Biochemist: An exposed phenylalanine, flanked by acidic residues and an arginine, marks this site on a KH domain-containing protein from Campylobacterales. Our binder is an antibody Fv.

Target: MVEKFLETFAKMIADHPQKIRVEREDIDDSFCTITLFADENDTGKLIGKNGKMISSIKSVISGCKAKENRSYRINIQAQ

Starting design: VH: EVQLVESGGGLVQPGGSLRLSCAASGFTINNYLIHWVRQSPGKGLEWVARIFPDISDIRYADSVKGRFTISADTSKNTAYLQMNSLRAEDTAIYYCSREEIRGGRLRNYWGQGTLVTVSS VL: DIQMTQSPILLSASVGDRVTITCRASQDISNRLAWYQQRTNGSPRLLIYSASNLQSGVPSRFSGSRSGTDFTLTISSLQPEDEADYYCQQYKSSYRTFGAGTKVEIK

In silico complex, binder last:
Amino acid sequence: MVEKFLETFAKMIADHPQKIRVEREDIDDSFCTITLFADENDTGKLIGKNGKMISSIKSVISGCKAKENRSYRINIQAQ
Amino acid sequence: EVQLVESGGGLVQPGGSLRLSCAASGFTINNYLIHWVRQSPGKGLEWVARIFPDISDIRYADSVKGRFTISADTSKNTAYLQMNSLRAEDTAIYYCSREEIRGGRLRNYWGQGTLVTVSS
Amino acid sequence: DIQMTQSPILLSASVGDRVTITCRASQDISNRLAWYQQRTNGSPRLLIYSASNLQSGVPSRFSGSRSGTDFTLTISSLQPEDEADYYCQQYKSSYRTFGAGTKVEIK
Repeated sequence: MVEKFLETFAKMIADHPQKIRVEREDIDDSFCTITLFADENDTGKLIGKNGKMISSIKSVISGCKAKENRSYRINIQAQ
Repeated sequence: EVQLVESGGGLVQPGGSLRLSCAASGFTINNYLIHWVRQSPGKGLEWVARIFPDISDIRYADSVKGRFTISADTSKNTAYLQMNSLRAEDTAIYYCSREEIRGGRLRNYWGQGTLVTVSS
Repeated sequence: DIQMTQSPILLSASVGDRVTITCRASQDISNRLAWYQQRTNGSPRLLIYSASNLQSGVPSRFSGSRSGTDFTLTISSLQPEDEADYYCQQYKSSYRTFGAGTKVEIK
């Protein structure tokens, strides 16, 4: 759910959307980690200037946290 | 090599305070769940608290909520358990543990433990 | 809170015996169940994760199984070094809980 939103959003921004891949790891019933893999030339755009892009993504996901009662950790990695 | 070393245990009177430390080496604590688990002769293993330092995700067992505070100092690569209003039933060996779940696989590492004795 | 009911509390067996320890969860935990061994004066050691997956470096005489909310740790042929306390732990909930433990003694 959150991971599909993140994947779709990242593919819309990326220069190399075919390299966008998202992995979800449920740590327990109230905490998961989401790793977004992107081309190394796209990671800067996904983070944004002074982290503004990733912070905006996290804000949208915070609304989903309230509905799902779950904490999310989001990592961006080059691939 | 992954290592966790607990310290700060000792003898304390009921109502007193202690601060336990969990010094980590071989990894950065910011990226892992760090748990405190205690063990007493009568109760076996009991989970106490956990922190994911990167996002400050913190949980406490009901038995310690309001009295214990878990925290982390990533610059020292160390987690802490501040224990206030100590009771006799808090007497235990306190372990810290690193937990990782990746690709469905659970891995963890445990320290050697530090003894806390709460006695008048 | 998810309660983990572990039995027996004490198990006395001979070298070579098949040993079975059970753990029942008070609600569904999927396969989010781990088994730990703790020898005298040692720290807990992970044996089994995901109910049935053997941790690397753990002897193949250890196995785990699940039927609904009932979980079993089996030692197929007890060895002297298996004398220890054994604990189940659920990690479905953010509030982890352990079983009360089973002391395995060699008689």

Structural biologist: The structures and outcomes we discuss are predictions, and real binding may differ. Numbering is sequential along each chain. Binder residues carry VH or VL, and all others are the target's.

Biochemist: What does the first trial, VH Phe52Tyr + VH Ile55Gly + VH Ile101Gly, do?

Structural biologist: VH Phe52 and VH Ile55 rest against Phe31 and Arg73, and VH Ile101 against Glu25 and Ile27. Predicted affinity is lower. The tyrosine adds a hydrogen bond to Arg73, but stripping both isoleucines together probably sacrifices too much packing.

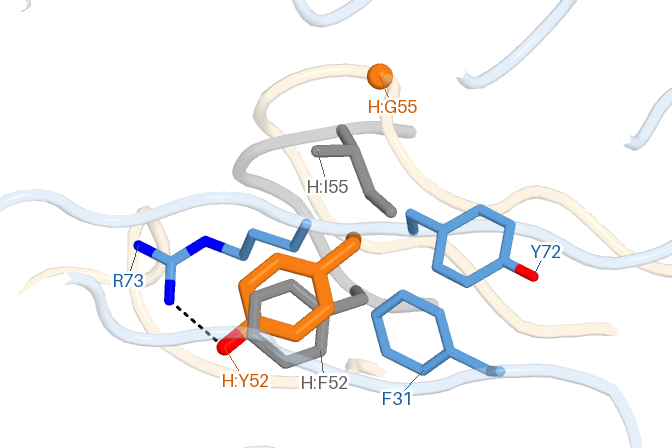
VH Phe52Tyr + VH Ile55Gly near Phe31 and Arg73, with old side chains gray, new ones orange and target residues blue. The close-ups each come from a single predicted structure, whose polar contacts are dashed; only those that persist from model to model count as bonds in the text.

Biochemist: And VH Asp57His + VL Arg96Ser?

Structural biologist: The aspartate hydrogen-bonds to Ser71, and the arginine forms a salt bridge with Asp28. Predicted affinity hardly moves. Histidine keeps the bond and reaches Phe31. Serine loses Asp28, perhaps tolerably because VH Arg50 still pairs with it.

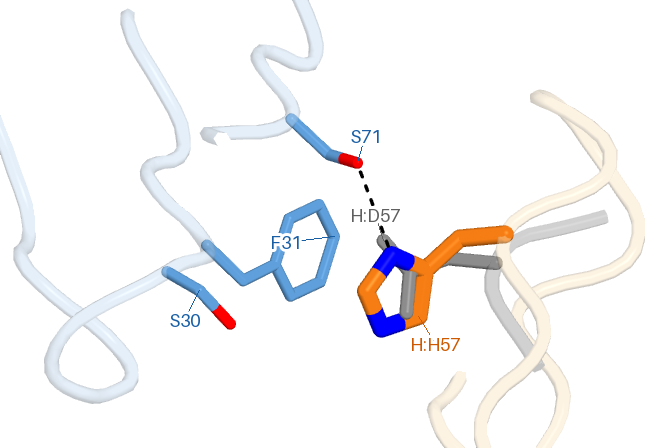
VH Asp57His beside Phe31 and Ser71.

Biochemist: What about VH Leu33Met + VH Gly103Arg?

Structural biologist: The leucine grazes Ile27 and Phe31, while the glycine's backbone bonds to Glu25. Expected binding is similar. Methionine meets Phe31, and arginine adds a salt bridge to Glu23, possibly too exposed to water to count for much.

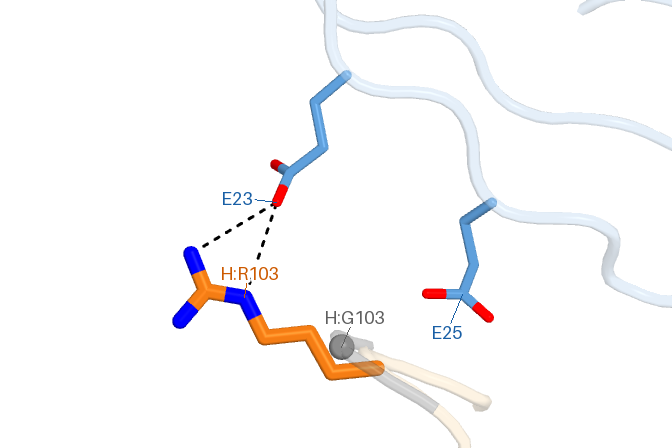
VH Gly103Arg with Glu23 and Glu25.

Biochemist: How does VH Leu33Phe + VH Asp54Trp fare?

Structural biologist: That loosely placed leucine goes, along with the aspartate paired with Arg73. Predicted affinity stays about level. Phenylalanine covers Ile27 and Phe31 while tryptophan loses the salt bridge, so gain and loss may cancel.

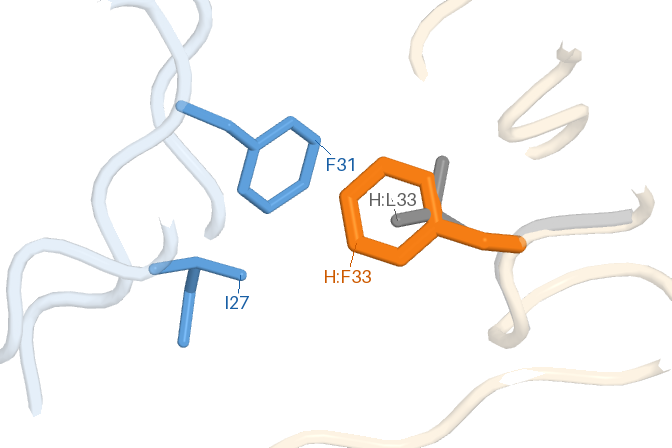
VH Leu33Phe near Ile27 and Phe31, with the old binder laid onto the new pose.

Biochemist: And VH Arg50Lys + VH Asp54Asn + VL Tyr91Arg?

Structural biologist: VH Arg50 pairs with Asp28 and VH Asp54 with Arg73, while the tyrosine skims Ile27 and Asp28. This is expected to be a weaker binder. Lysine keeps its salt bridge, the new arginine stays peripheral, and asparagine releases Arg73. The previous trial tolerates that loss, so the cause is unclear.

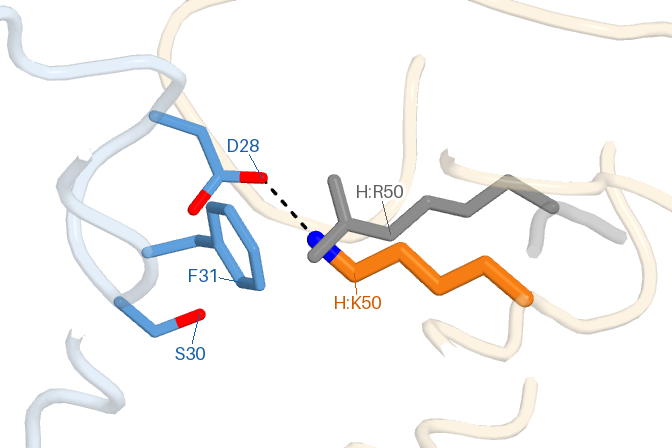
VH Arg50Lys beside Asp28.

Biochemist: What happens with VH Leu33Lys + VH Asp54Tyr?

Structural biologist: Again, the leucine borders Ile27 and Phe31, and the aspartate holds Arg73. Predicted affinity is far lower, and no reliable pose emerges. Since aromatics at both positions are tolerated together, I suspect the charge placed beside a hydrophobic patch.

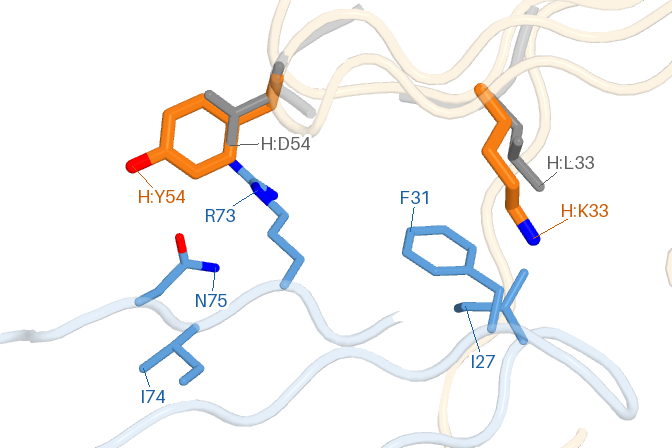
VH Leu33Lys + VH Asp54Tyr laid onto the earlier pose, near Ile27, Phe31 and Arg73.

Biochemist: And VH Leu33Met + VH Ile55Phe + VL Ser94Asn?

Structural biologist: Besides that leucine, this replaces the isoleucine on Phe31 and Arg73, and a serine bonded to Ser30 and, through its backbone, Asp29. Expected binding is little changed. Methionine reaches Phe31, perhaps offsetting the phenylalanine's loss of contact, and asparagine retains only Ser30.

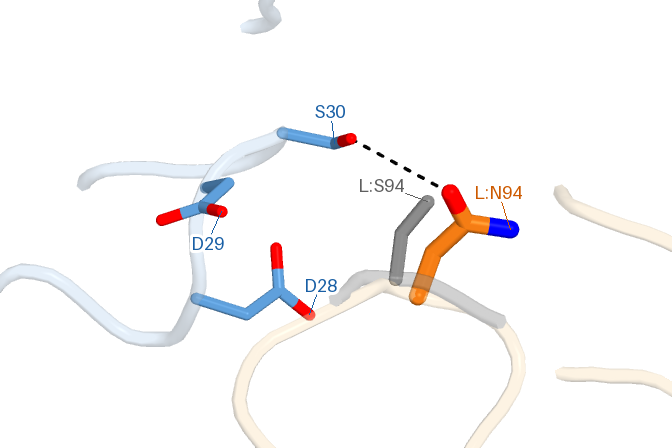
VL Ser94Asn beside Asp29 and Ser30.

Biochemist: What of VH Glu99Gly + VL Ser94Ala?

Structural biologist: The glutamate merely brushes Ile27, and the serine bonds to Asp29 and Ser30. Predicted affinity is about the same. Glycine makes no lasting contact and alanine keeps the backbone bond, suggesting neither old side chain is essential. Elsewhere, VH Asp54 loses Arg73 while VH Asp57 pairs with Lys65.

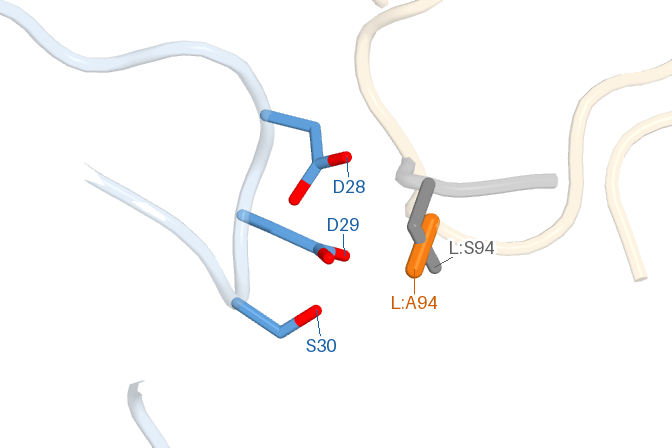
VL Ser94Ala near Asp29 and Ser30.

Biochemist: How about VH Gly104Arg + VL Tyr91His?

Structural biologist: The glycine's backbone bonds to Glu25, and the tyrosine lightly touches Ile27 and Asp28. A weaker binder is expected. Histidine remains marginal, arginine loses Glu25, and VH Ile55 and VH Ile101 shed some packing. Arginine's bulk may disturb CDR-H3, or the tyrosine may support the loops.

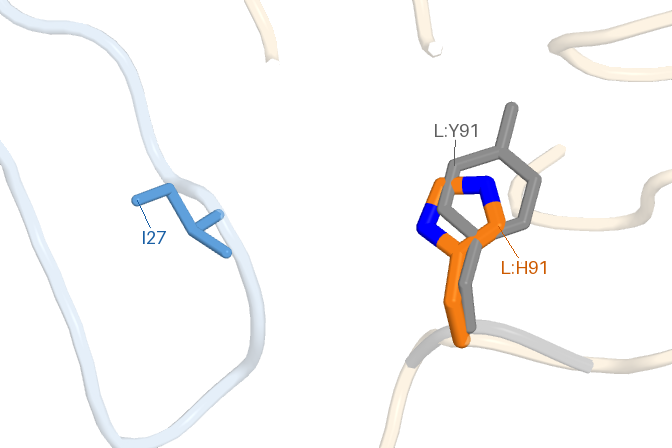
VL Tyr91His beside Ile27.

Biochemist: And VH Ile101Ser + VH Gly104Ser + VL Ser94Gly?

Structural biologist: The VH pair engages Glu25, the isoleucine also Ile27, and the VL serine Asp29 and Ser30. Predicted affinity roughly holds. VH Ser101 still meets Ile27, but the backbone bonds to Glu25 vanish and VL Gly94 scarcely makes contact. A new salt bridge from VL Lys92 to Asp29 may compensate.

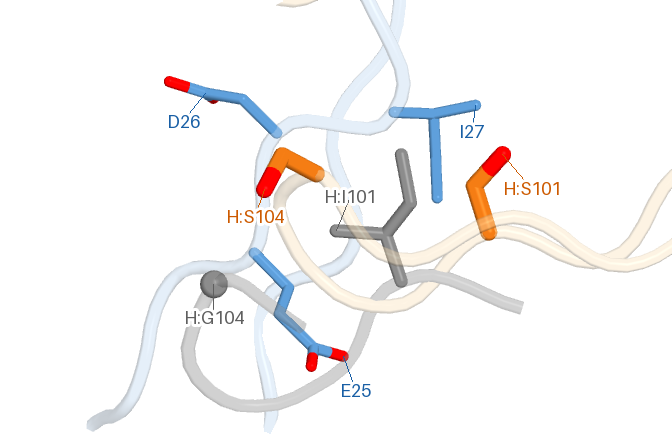
VH Ile101Ser + VH Gly104Ser near Glu25 and Ile27.

Biochemist: What does VH Asp54Glu + VL Ser94Ala do?

Structural biologist: The aspartate pairs with Arg73, and the serine bonds to Asp29 and Ser30. Predicted affinity is higher, so this replaces the starting design as the running best. Glutamate keeps the salt bridge and also lies against Arg73, while alanine retains the backbone bond. The longer reach probably helps, since the alanine also appears in a neutral trial, though neither change is tested alone.

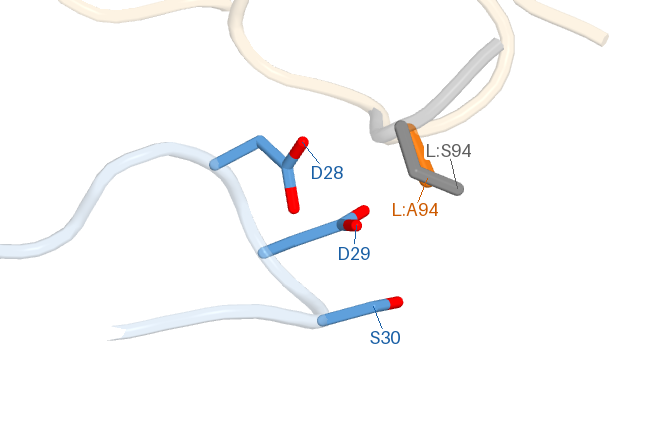
VL Ser94Ala with Asp28, Asp29 and Ser30.

Biochemist: From there, what about VH Glu54Asp + VH Ser56Asp + VH Ile101Val?

Structural biologist: The glutamate holds Arg73, the serine has no stable partner, and the isoleucine touches Ile27. Predicted affinity is lower. Valine keeps Ile27 and VH Asp56 finds no partner. VH Asp54 retains the salt bridge without the packing, again suggesting that length matters.

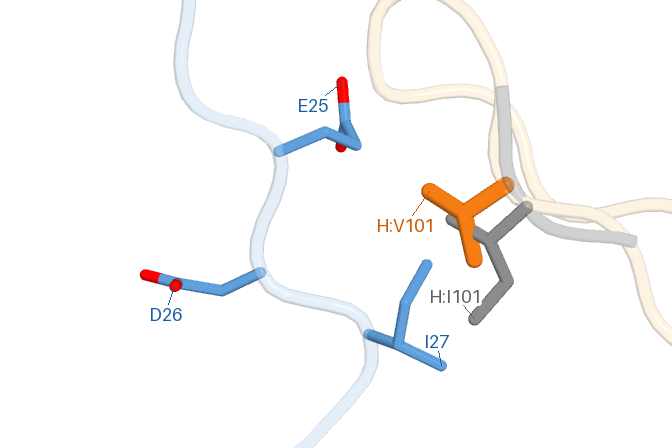
VH Ile101Val beside Ile27.

Biochemist: And VH Phe52Trp + VH Asp57Gln?

Structural biologist: The phenylalanine lies against Phe31 and Arg73, and the aspartate bonds to Ser71. This variant is expected to be a weaker binder. Tryptophan additionally reaches Thr33, glutamine trades Ser71 for Phe31, and VH Leu33 slips off Phe31. Crowding or the lost hydrogen bond could be responsible.

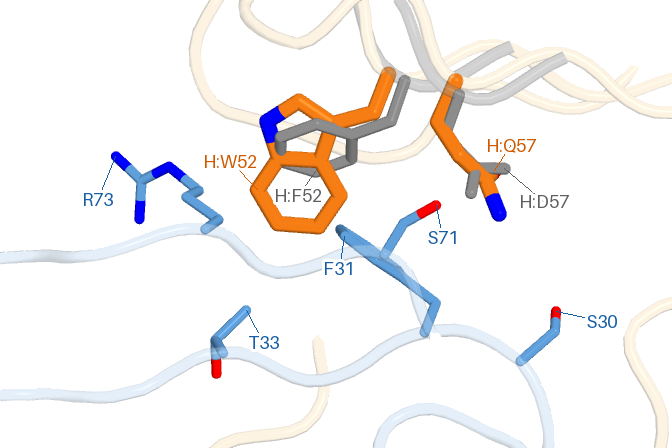
VH Phe52Trp + VH Asp57Gln near Phe31, Thr33, Ser71 and Arg73.

Biochemist: How does VH Arg50Gly + VL Ser93Gly fare?

Structural biologist: The arginine pairs with Asp28, while the serine grazes Asp28 and Asp29. Predicted affinity comes out lower. VL Gly93 stays peripheral, VL Ala94 loses its bond to Asp29, and VH Gly50 cannot reach Asp28. VH Arg59 takes over that salt bridge, apparently without making up the loss.

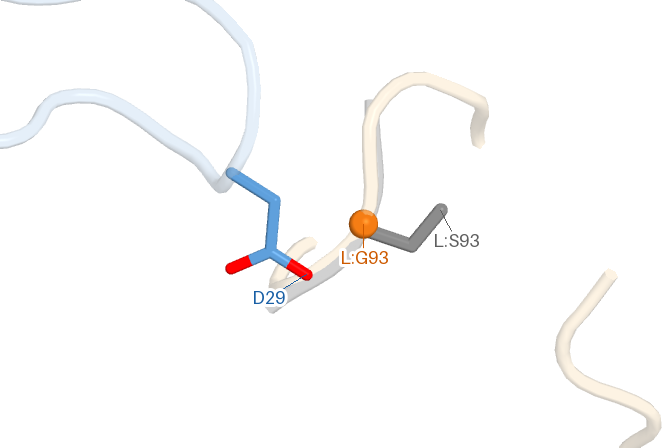
VL Ser93Gly beside Asp29.

Biochemist: What about VH Leu33Phe + VH Ile55Val + VL Arg32Lys?

Structural biologist: In the running best, both VH residues touch Phe31, and the arginine bonds to the backbone of Asp26 and Ile27. The variant is expected to be a stronger binder and becomes the running best. Phenylalanine spans Ile27 and Phe31, while valine contacts Phe31 and Arg73 and bonds through its backbone to Lys65. These gains plausibly outweigh the hydrogen bonds that lysine gives up.

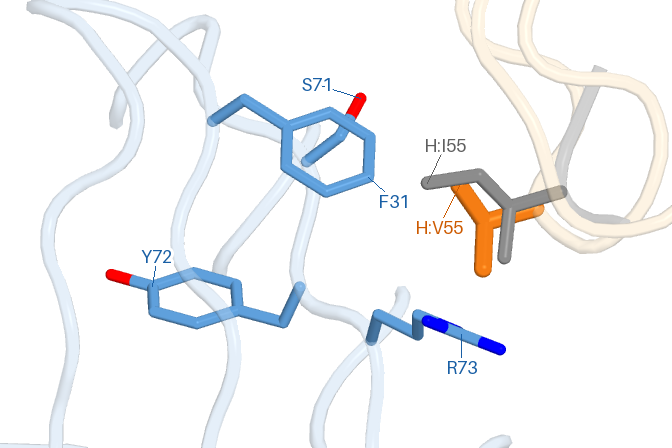
VH Ile55Val near Phe31 and Arg73.

Biochemist: And VH Arg102His + VH Gly103Arg + VL Ser30Gly?

Structural biologist: The old arginine brushes Glu25, the VH glycine's backbone bonds to it, and the serine has no regular contact. Predicted affinity is essentially unchanged, so the running best stays. Histidine and the new glycine remain peripheral, and VH Arg103 again pairs with Glu23 without evident benefit.

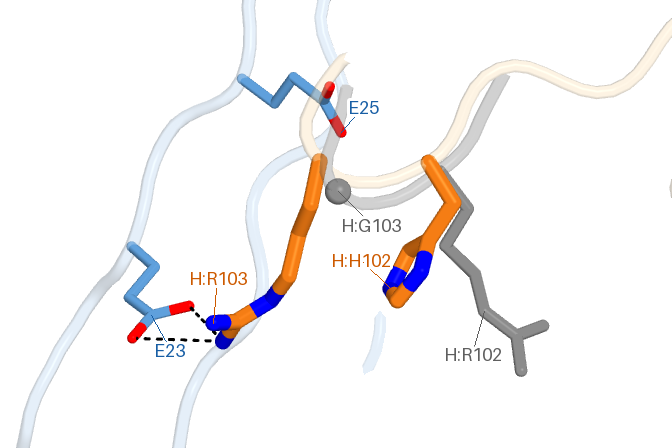
VH Arg102His + VH Gly103Arg with Glu23 and Glu25.

Biochemist: Which design is best overall?

Structural biologist: The one carrying VH Leu33Phe + VH Asp54Glu + VH Ile55Val + VL Arg32Lys + VL Ser94Ala. Its predicted affinity is far higher than the starting design's, with moderate confidence in the modelled interface.

Final design: VH: EVQLVESGGGLVQPGGSLRLSCAASGFTINNYFIHWVRQSPGKGLEWVARIFPEVSDIRYADSVKGRFTISADTSKNTAYLQMNSLRAEDTAIYYCSREEIRGGRLRNYWGQGTLVTVSS VL: DIQMTQSPILLSASVGDRVTITCRASQDISNKLAWYQQRTNGSPRLLIYSASNLQSGVPSRFSGSRSGTDFTLTISSLQPEDEADYYCQQYKSAYRTFGAGTKVEIK

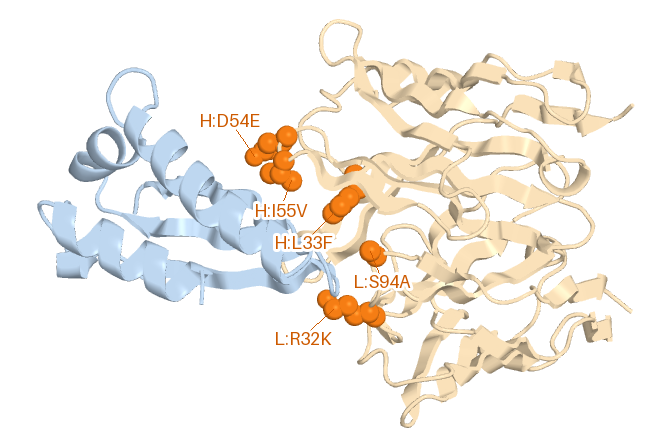
The final complex, with the target pale blue, the binder pale orange and changed side chains as orange spheres.

Biochemist: So what does this target want from a binder?

Structural biologist: The predictions favor hydrophobic cover for Ile27 and Phe31, with phenylalanines at VH 33 and VH 52 and valine at VH 55. Around that, they favor glutamate at VH 54 for Arg73, arginine at VH 50 for Asp28, and a hydrogen-bonding side chain at VH 57 for Ser71. Alanine suffices at VL 94, whose backbone meets Asp29.

Because the changes come in groups, individual credit stays tentative. The strongest warning is against lysine at VH 33. The predictions also discourage glycine at VH 50 or at VH 55 and VH 101 together, tryptophan at VH 52, arginine at VH 104, and replacing VL Tyr91.